The target was a DUF3574 domain-containing protein from Planctomycetaceae.

Target sequence: MKKFMTYLPLADNDGNAFPQSVIDGIIEDLCATFGGCTVGSTGTGYWKDGETLYVDKNISVSVAIDENSVEQAKAKVKEIGQLLKQEAMYFELFHSNVEIL

Starting minibinder sequence: SYDMVELMNEEDKAEFMALMNEAERVMKEKGYKRGFVFLPDVDGDEIDEESVQVPGDEEMKQKFLAFFQRVLAKRKAEQ

In silico complex, binder last:
């Protein structure tokens, strides 16, 4: 079992907030595609590339996935980035050791 | 809730940028295209430390946490 995290921007590149229905729809699609997800905190993402600091308001999302779904998960996050007109999307993969006690 | 940058004075902003430059260097050495830090919205005087994310580098995460906690502590002392 693995987990990935991504961050969904809450506004487009011009600073206009996405409708909540768009953000909710993306979260629902992630849940339906992979069988569930955890919506985390809202916050600020800071991206640094040379002299440029990019600042985005985001909401964190965690998704548990099968090990054989990693490429599907990457493709889905790229699709979300295209939908939200982002130049880059965060994708971090974790190896999870989940136990129920 | 607050954007952490709104709490920073000019010295804090300079220190933050130095940390961002270090994060960029470390992450590019690991193959990332950019440095990245996520900081959850601050509610009151507390940071949810588990929600602060610096990809794949615990040392950098601890440096950012220490910096953010110092910024919040200064604000609390001024109240």

All structures and binding effects described here were computed predictions rather than measurements.

The first candidate, Asp3→Pro, replaced a binder loop residue that hydrogen-bonded to target Tyr46 and formed a salt bridge with Lys57. Relative to the starting design, the swap seemed to leave predicted complex formation unaffected, and it was not kept. Proline only grazed target Thr44, suggesting that the two polar contacts were dispensable.

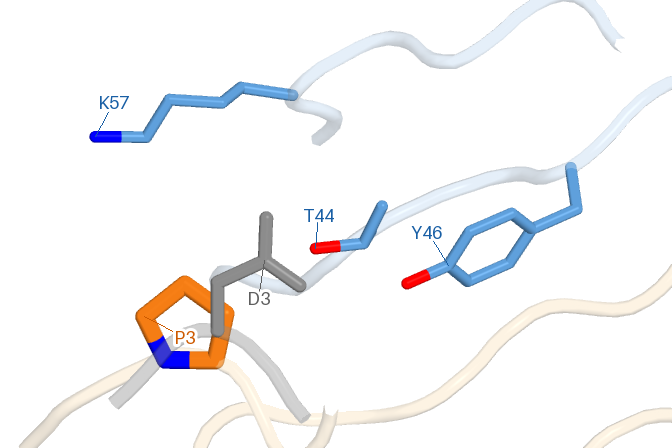
Asp3→Pro near target Thr44, Tyr46 and Lys57, with the old side chain gray, the new one orange and target residues blue. Here and below, any dashes link polar atoms that lie close in one sampled model; a bond that most other predictions lack is treated as absent in the text.

Asn21→Ser shortened a residue in the binder's first helix that hydrogen-bonded to target Lys48. The candidate was modelled as an equivalent binder and was set aside. Serine made the same bond, so either small polar side chain apparently sufficed.

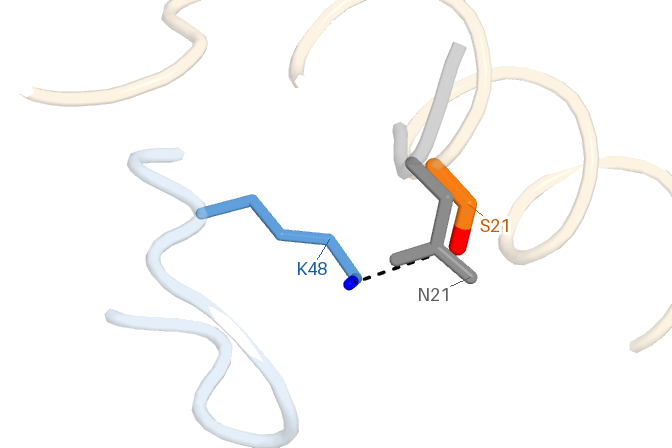
Asn21→Ser beside target Lys48.

Phe38→Asp removed a ring on the binder's first strand that lay against target Tyr7, Gly43, Thr44 and Asn58. The predicted binding outlook was negative. The complex could not be modelled reliably, but a short, charged side chain was probably a poor substitute for a ring covering the face of the target's sheet.

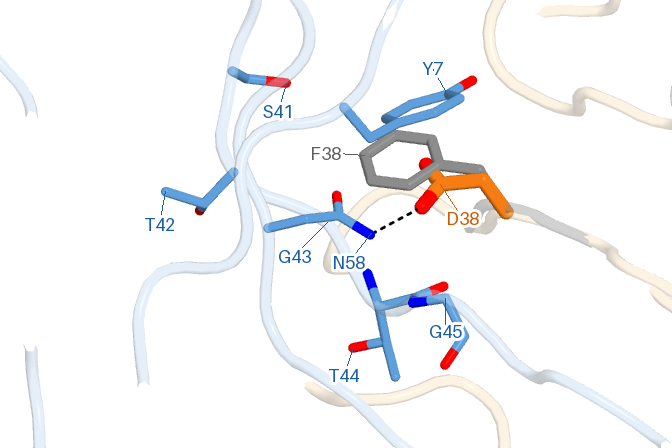
Phe38→Asp among target Tyr7, Gly43, Thr44 and Asn58.

Phe36→Gln/Phe38→Glu/Gln53→Lys changed that position again, along with strand residue Phe36, which touched target Tyr7, Gly45, Trp47 and Tyr90, and loop residue Gln53, which touched target Tyr7. The combination was expected to weaken the complex. Again no dependable binding arrangement emerged. Losing both rings was a plausible cause, although the swaps were not separated.

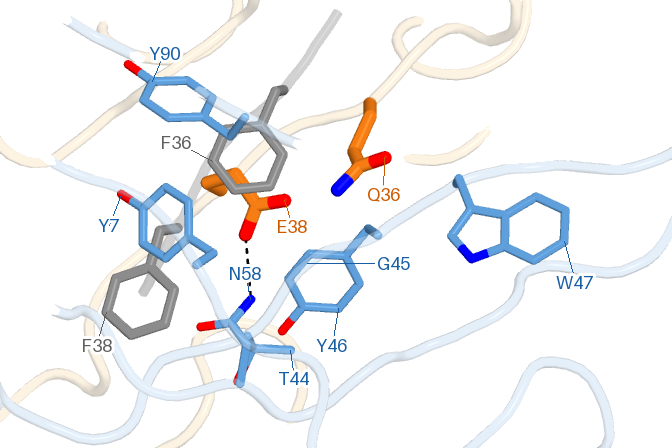
Phe36→Gln/Phe38→Glu near target Tyr7, Trp47, Asn58 and Tyr90.

Gln53→His altered only the loop residue resting on target Tyr7. The computed binding call was a gain, and this became the best design so far. Histidine hydrogen-bonded to target Tyr90 and Glu92, perhaps because its rigid ring presented two nitrogens to these polar partners.

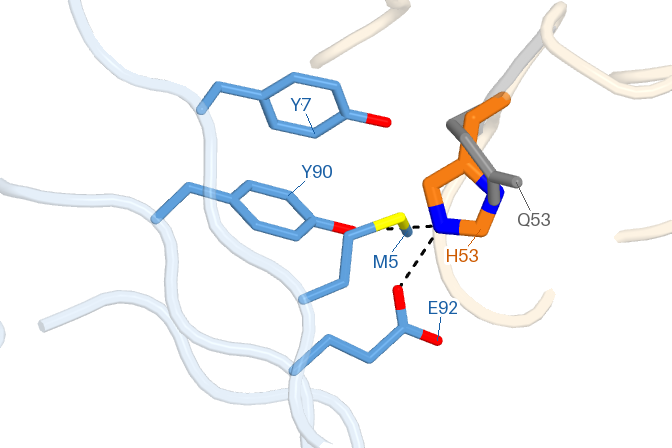
Gln53→His with target Met5, Tyr7, Tyr90 and Glu92.

Pro40→Ala replaced a strand residue that brushed target Ser41, Thr42 and Gly43. Of the candidate and the best design so far, the better predicted binder was the candidate, so Ala40 was carried forward with His53. Alanine touched the target just as lightly, but binder Phe38 gained packing against target Thr42, and binder Asp41 gained a hydrogen bond to it. Removing proline's backbone constraint may have let the strand settle against its partner.

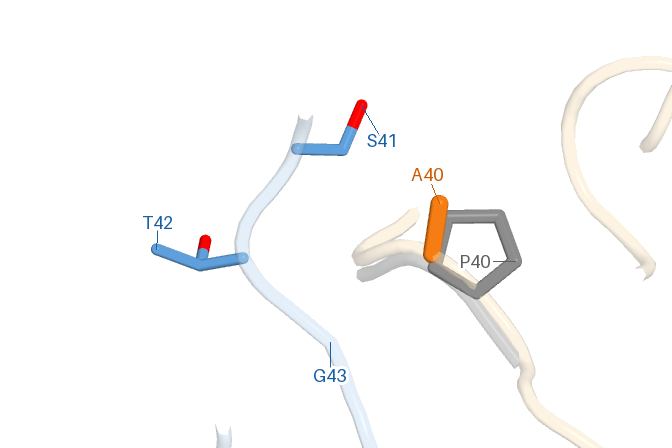
Pro40→Ala opposite target Ser41, Thr42 and Gly43.

Phe38→Tyr/Leu39→Phe/Asp41→Gln changed the ring lying on target Tyr7 and two residues whose backbones paired with target Thr44 and Thr42, respectively. Relative to the best design so far, the swaps were predicted to disfavor complex formation strongly. The pairing survived, and tyrosine added hydrogen bonds to the backbone of target Ser41 and Gly43, but glutamine lacked aspartate's extra bond to Thr42. These modest differences neither explained so large a loss nor singled out one swap.

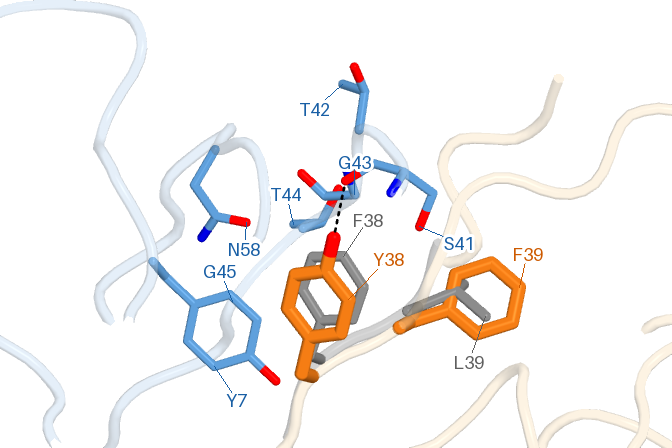
Phe38→Tyr/Leu39→Phe near target Tyr7, Ser41, Gly43 and Thr44.

Phe36→Trp enlarged the ring seated among target Tyr7, Gly45, Trp47 and Tyr90. In the prediction, the candidate behaved as a compromised binder. Tryptophan kept those neighbors, while contacts from the binder's first helix were rearranged and its Glu24 no longer packed against target Lys48. The site may have been better sized for phenylalanine.

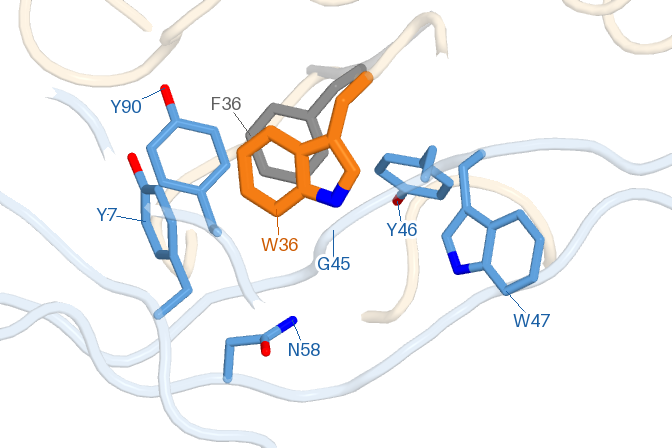
Phe36→Trp among target Tyr7, Gly45, Trp47 and Tyr90.

Gly56→Glu added an acid at a loop position in marginal contact with target Glu92. The computed outlook was neutral, and the swap was not kept. Glutamate also barely reached Glu92, which probably limited repulsion. Binder Pro55 lost its packing against target Tyr90 without evident cost.

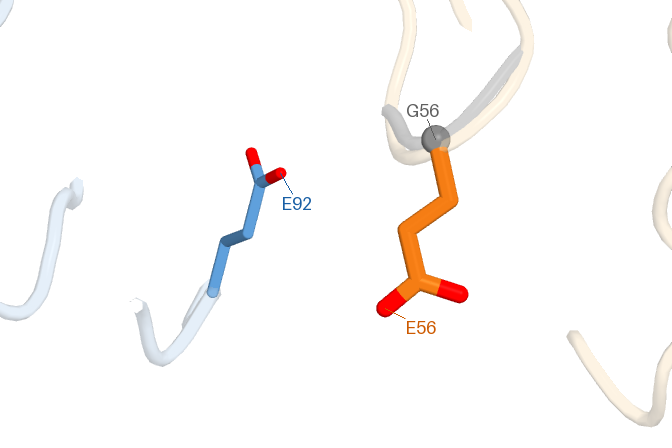
Gly56→Glu near target Glu92.

Val5→Met lengthened a binder loop residue that leaned on target Tyr46. The swap was expected to leave the strength of the complex unchanged and was not adopted. Methionine met the same ring, apparently trading one hydrophobic contact for a similar one.

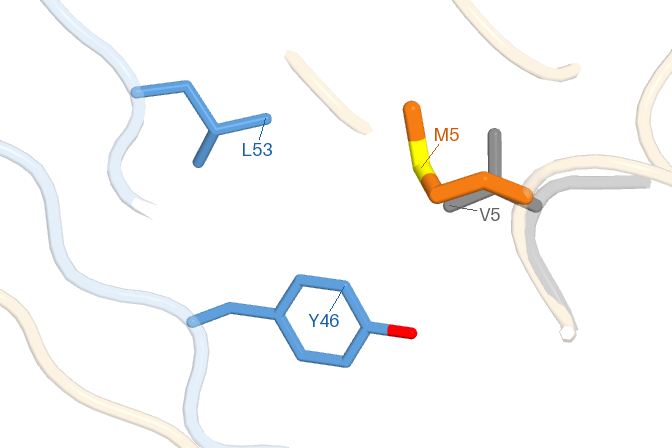
Val5→Met beside target Tyr46 and Leu53.

Glu24→Asp shortened a first-helix residue that lay against target Lys48 and Asp49, formed a salt bridge with the lysine and hydrogen-bonded to the backbone of Gly50. The predicted binding call was a loss. Aspartate held no stable contact with the target, and the salt bridge from binder Lys28 to target Asp49 also disappeared. Since the charge was conserved, glutamate's reach seemed to be what mattered.

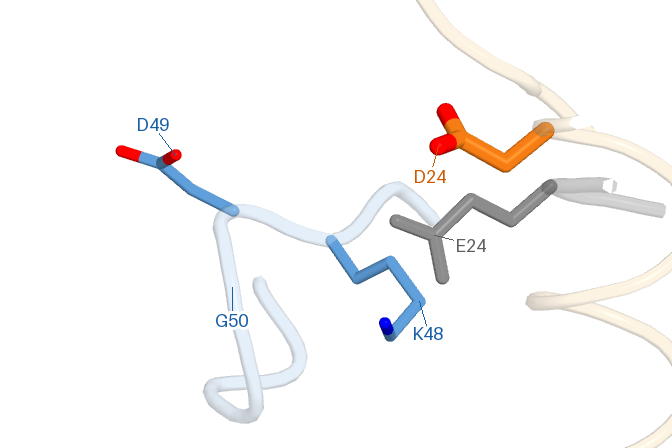
Glu24→Asp facing target Lys48, Asp49 and Gly50.

Gly35→Ala/Val37→Tyr/Asp41→Asn changed three residues whose backbones paired with target Lys48, Tyr46 and Thr42, respectively. Between this candidate and the best design so far, the latter was by far the better predicted binder. All three pairings were lost as the binder shifted, and its Phe38 paired with target Tyr46 instead. Added bulk may have pushed the strand out of register, though no single swap could be blamed.

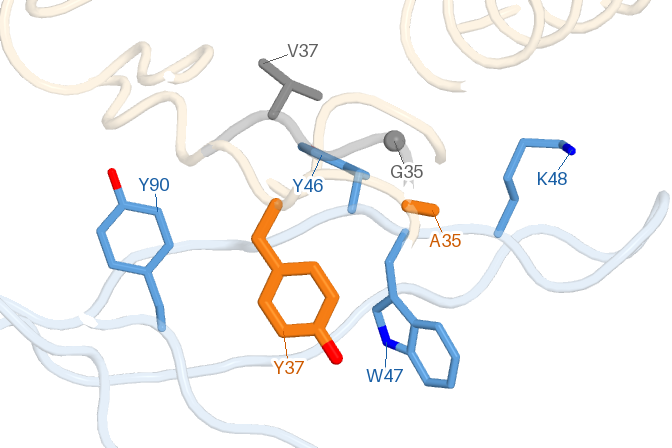
Gly35→Ala/Val37→Tyr near target Tyr46, Trp47, Lys48 and Tyr90, with the old binder laid onto the new pose.

Pro55→His replaced a loop residue resting against target Tyr90. Relative to the best design so far, the swap seemed to disfavor modelled complex formation greatly. Histidine still touched Tyr90, but elsewhere binder Glu24 lost its contacts with target Asp49 and Gly50. The local contacts offered no explanation, although proline may have been holding the loop in shape.

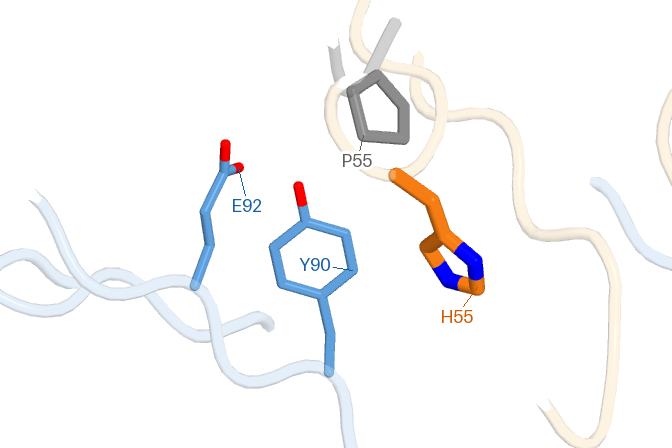
Pro55→His beside target Tyr90 and Glu92.

Leu39→Ser put a small polar side chain on the strand residue paired with target Thr44. The candidate was modelled as a severely compromised binder. The backbone bond persisted, while binder Asp41 lost a hydrogen bond to target Thr42. That change seemed small for the effect, so leucine's hydrophobic bulk may have been supporting the strand itself.

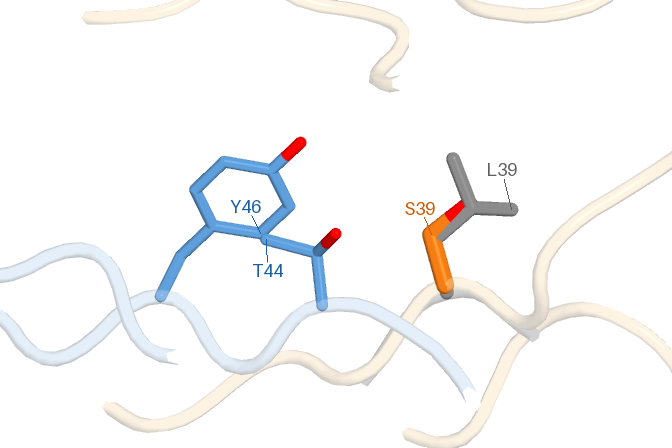
Leu39→Ser near target Thr44 and Tyr46.

Val5→Met/Gly56→Glu/Arg75→Tyr combined the earlier swaps beside target Tyr46 and Glu92 with one in the binder's second helix, where arginine had no lasting target contact. The predicted outlook was positive, and all three were carried forward. Binder Met5 now reached target Leu53 as well as Tyr46, whereas binder Glu56 stayed marginal and Tyr75 made no stable contact. Broader hydrophobic packing may have helped, but the first two swaps had been neutral alone and the third was never isolated, so the gain belonged to the combination.

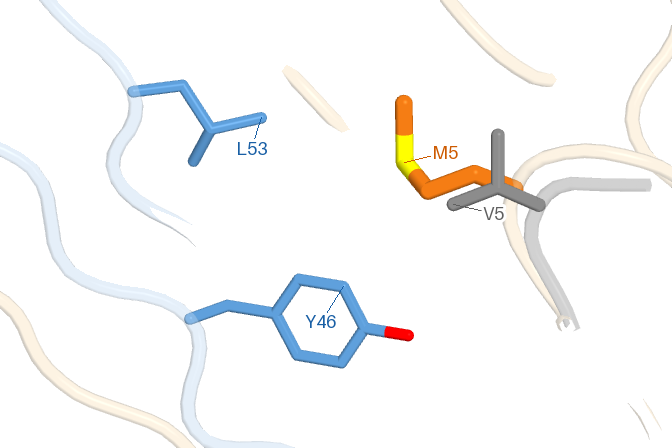
Val5→Met, one of the combined swaps, with target Tyr46 and Leu53.

Met5→Asn/Ala40→Lys/Val54→Ala replaced that methionine, the alanine skimming target Ser41 to Gly43, and a loop valine lightly touching target Tyr90 and Glu92. The set was expected to weaken the complex. Asparagine touched and hydrogen-bonded to target Tyr46 but missed Leu53, lysine lay against target Ser41, and the new alanine made no stable contact. Binder Phe38 also lost contact with target Ser41 and Thr42. Reduced nonpolar packing was a possible cause, with each swap's share unknown.

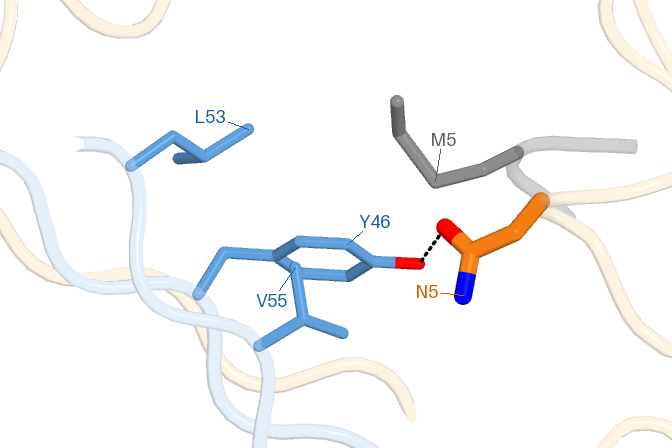
Met5→Asn near target Tyr46, Leu53 and Val55.

Arg34→Lys altered a loop residue that lay against target Trp47 and Asp49 and formed salt bridges with Asp49 and Glu87. Neither the candidate nor the best design so far was the better predicted binder, and arginine stayed. Lysine kept the packing without the salt bridges, suggesting that they contributed little.

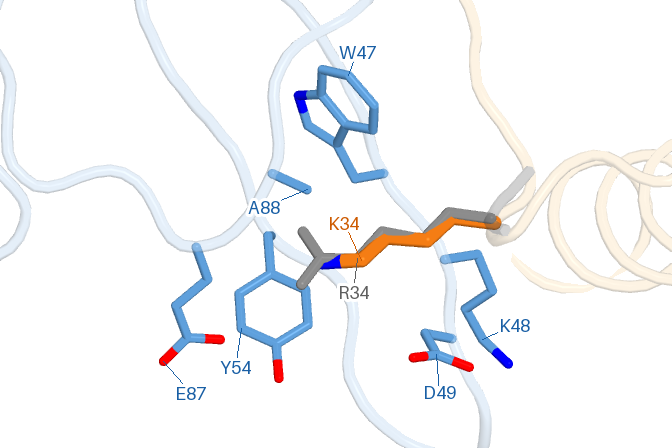
Arg34→Lys among target Trp47, Asp49 and Glu87.

The best design overall carried Val5→Met/Pro40→Ala/Gln53→His/Gly56→Glu/Arg75→Tyr. It was predicted to bind far better than the starting design, with a confidently modelled interface.

Final sequence: SYDMMELMNEEDKAEFMALMNEAERVMKEKGYKRGFVFLADVDGDEIDEESVHVPEDEEMKQKFLAFFQRVLAKYKAEQ

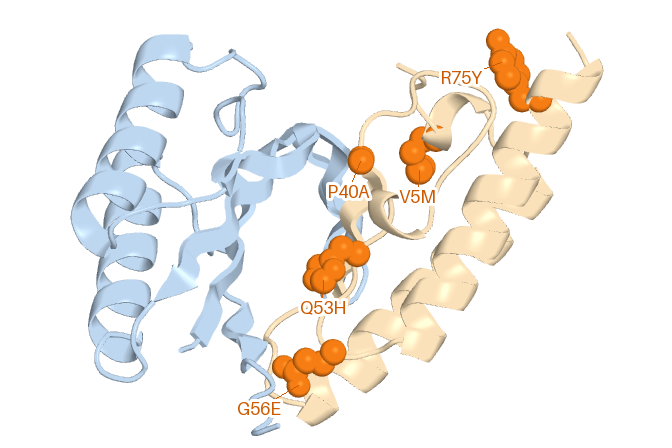
The final complex, with the target pale blue, the binder pale orange and side chains that differ from the start as orange spheres.

Taken together, the predictions favored a binder that extended the target's sheet, with the backbones of binder Gly35, Val37, Leu39 and Asp41 paired to target Lys48, Tyr46, Thr44 and Thr42. On that binder strand, they preferred phenylalanine at 36 and 38 to cover the surface around target Tyr7, leucine at 39, and alanine over proline at 40. Around it, they favored a glutamate at 24 long enough to reach target Lys48 and Gly50, a histidine at 53 bonded to target Glu92, and proline at 55. A methionine at binder position 5 spanning target Tyr46 and Leu53 was supported only in combination, while positions 3, 21, 34 and 56 tolerated the swaps tried.

The predictions argued against replacing the strand's hydrophobic side chains with charged or small polar ones, enlarging the ring at 36, shortening the acid at 24 and, less certainly, adding bulk at 35 and 37. Extra hydrogen bonds did not by themselves ensure better predicted binding, which appeared to depend more on keeping the strand in register and well packed.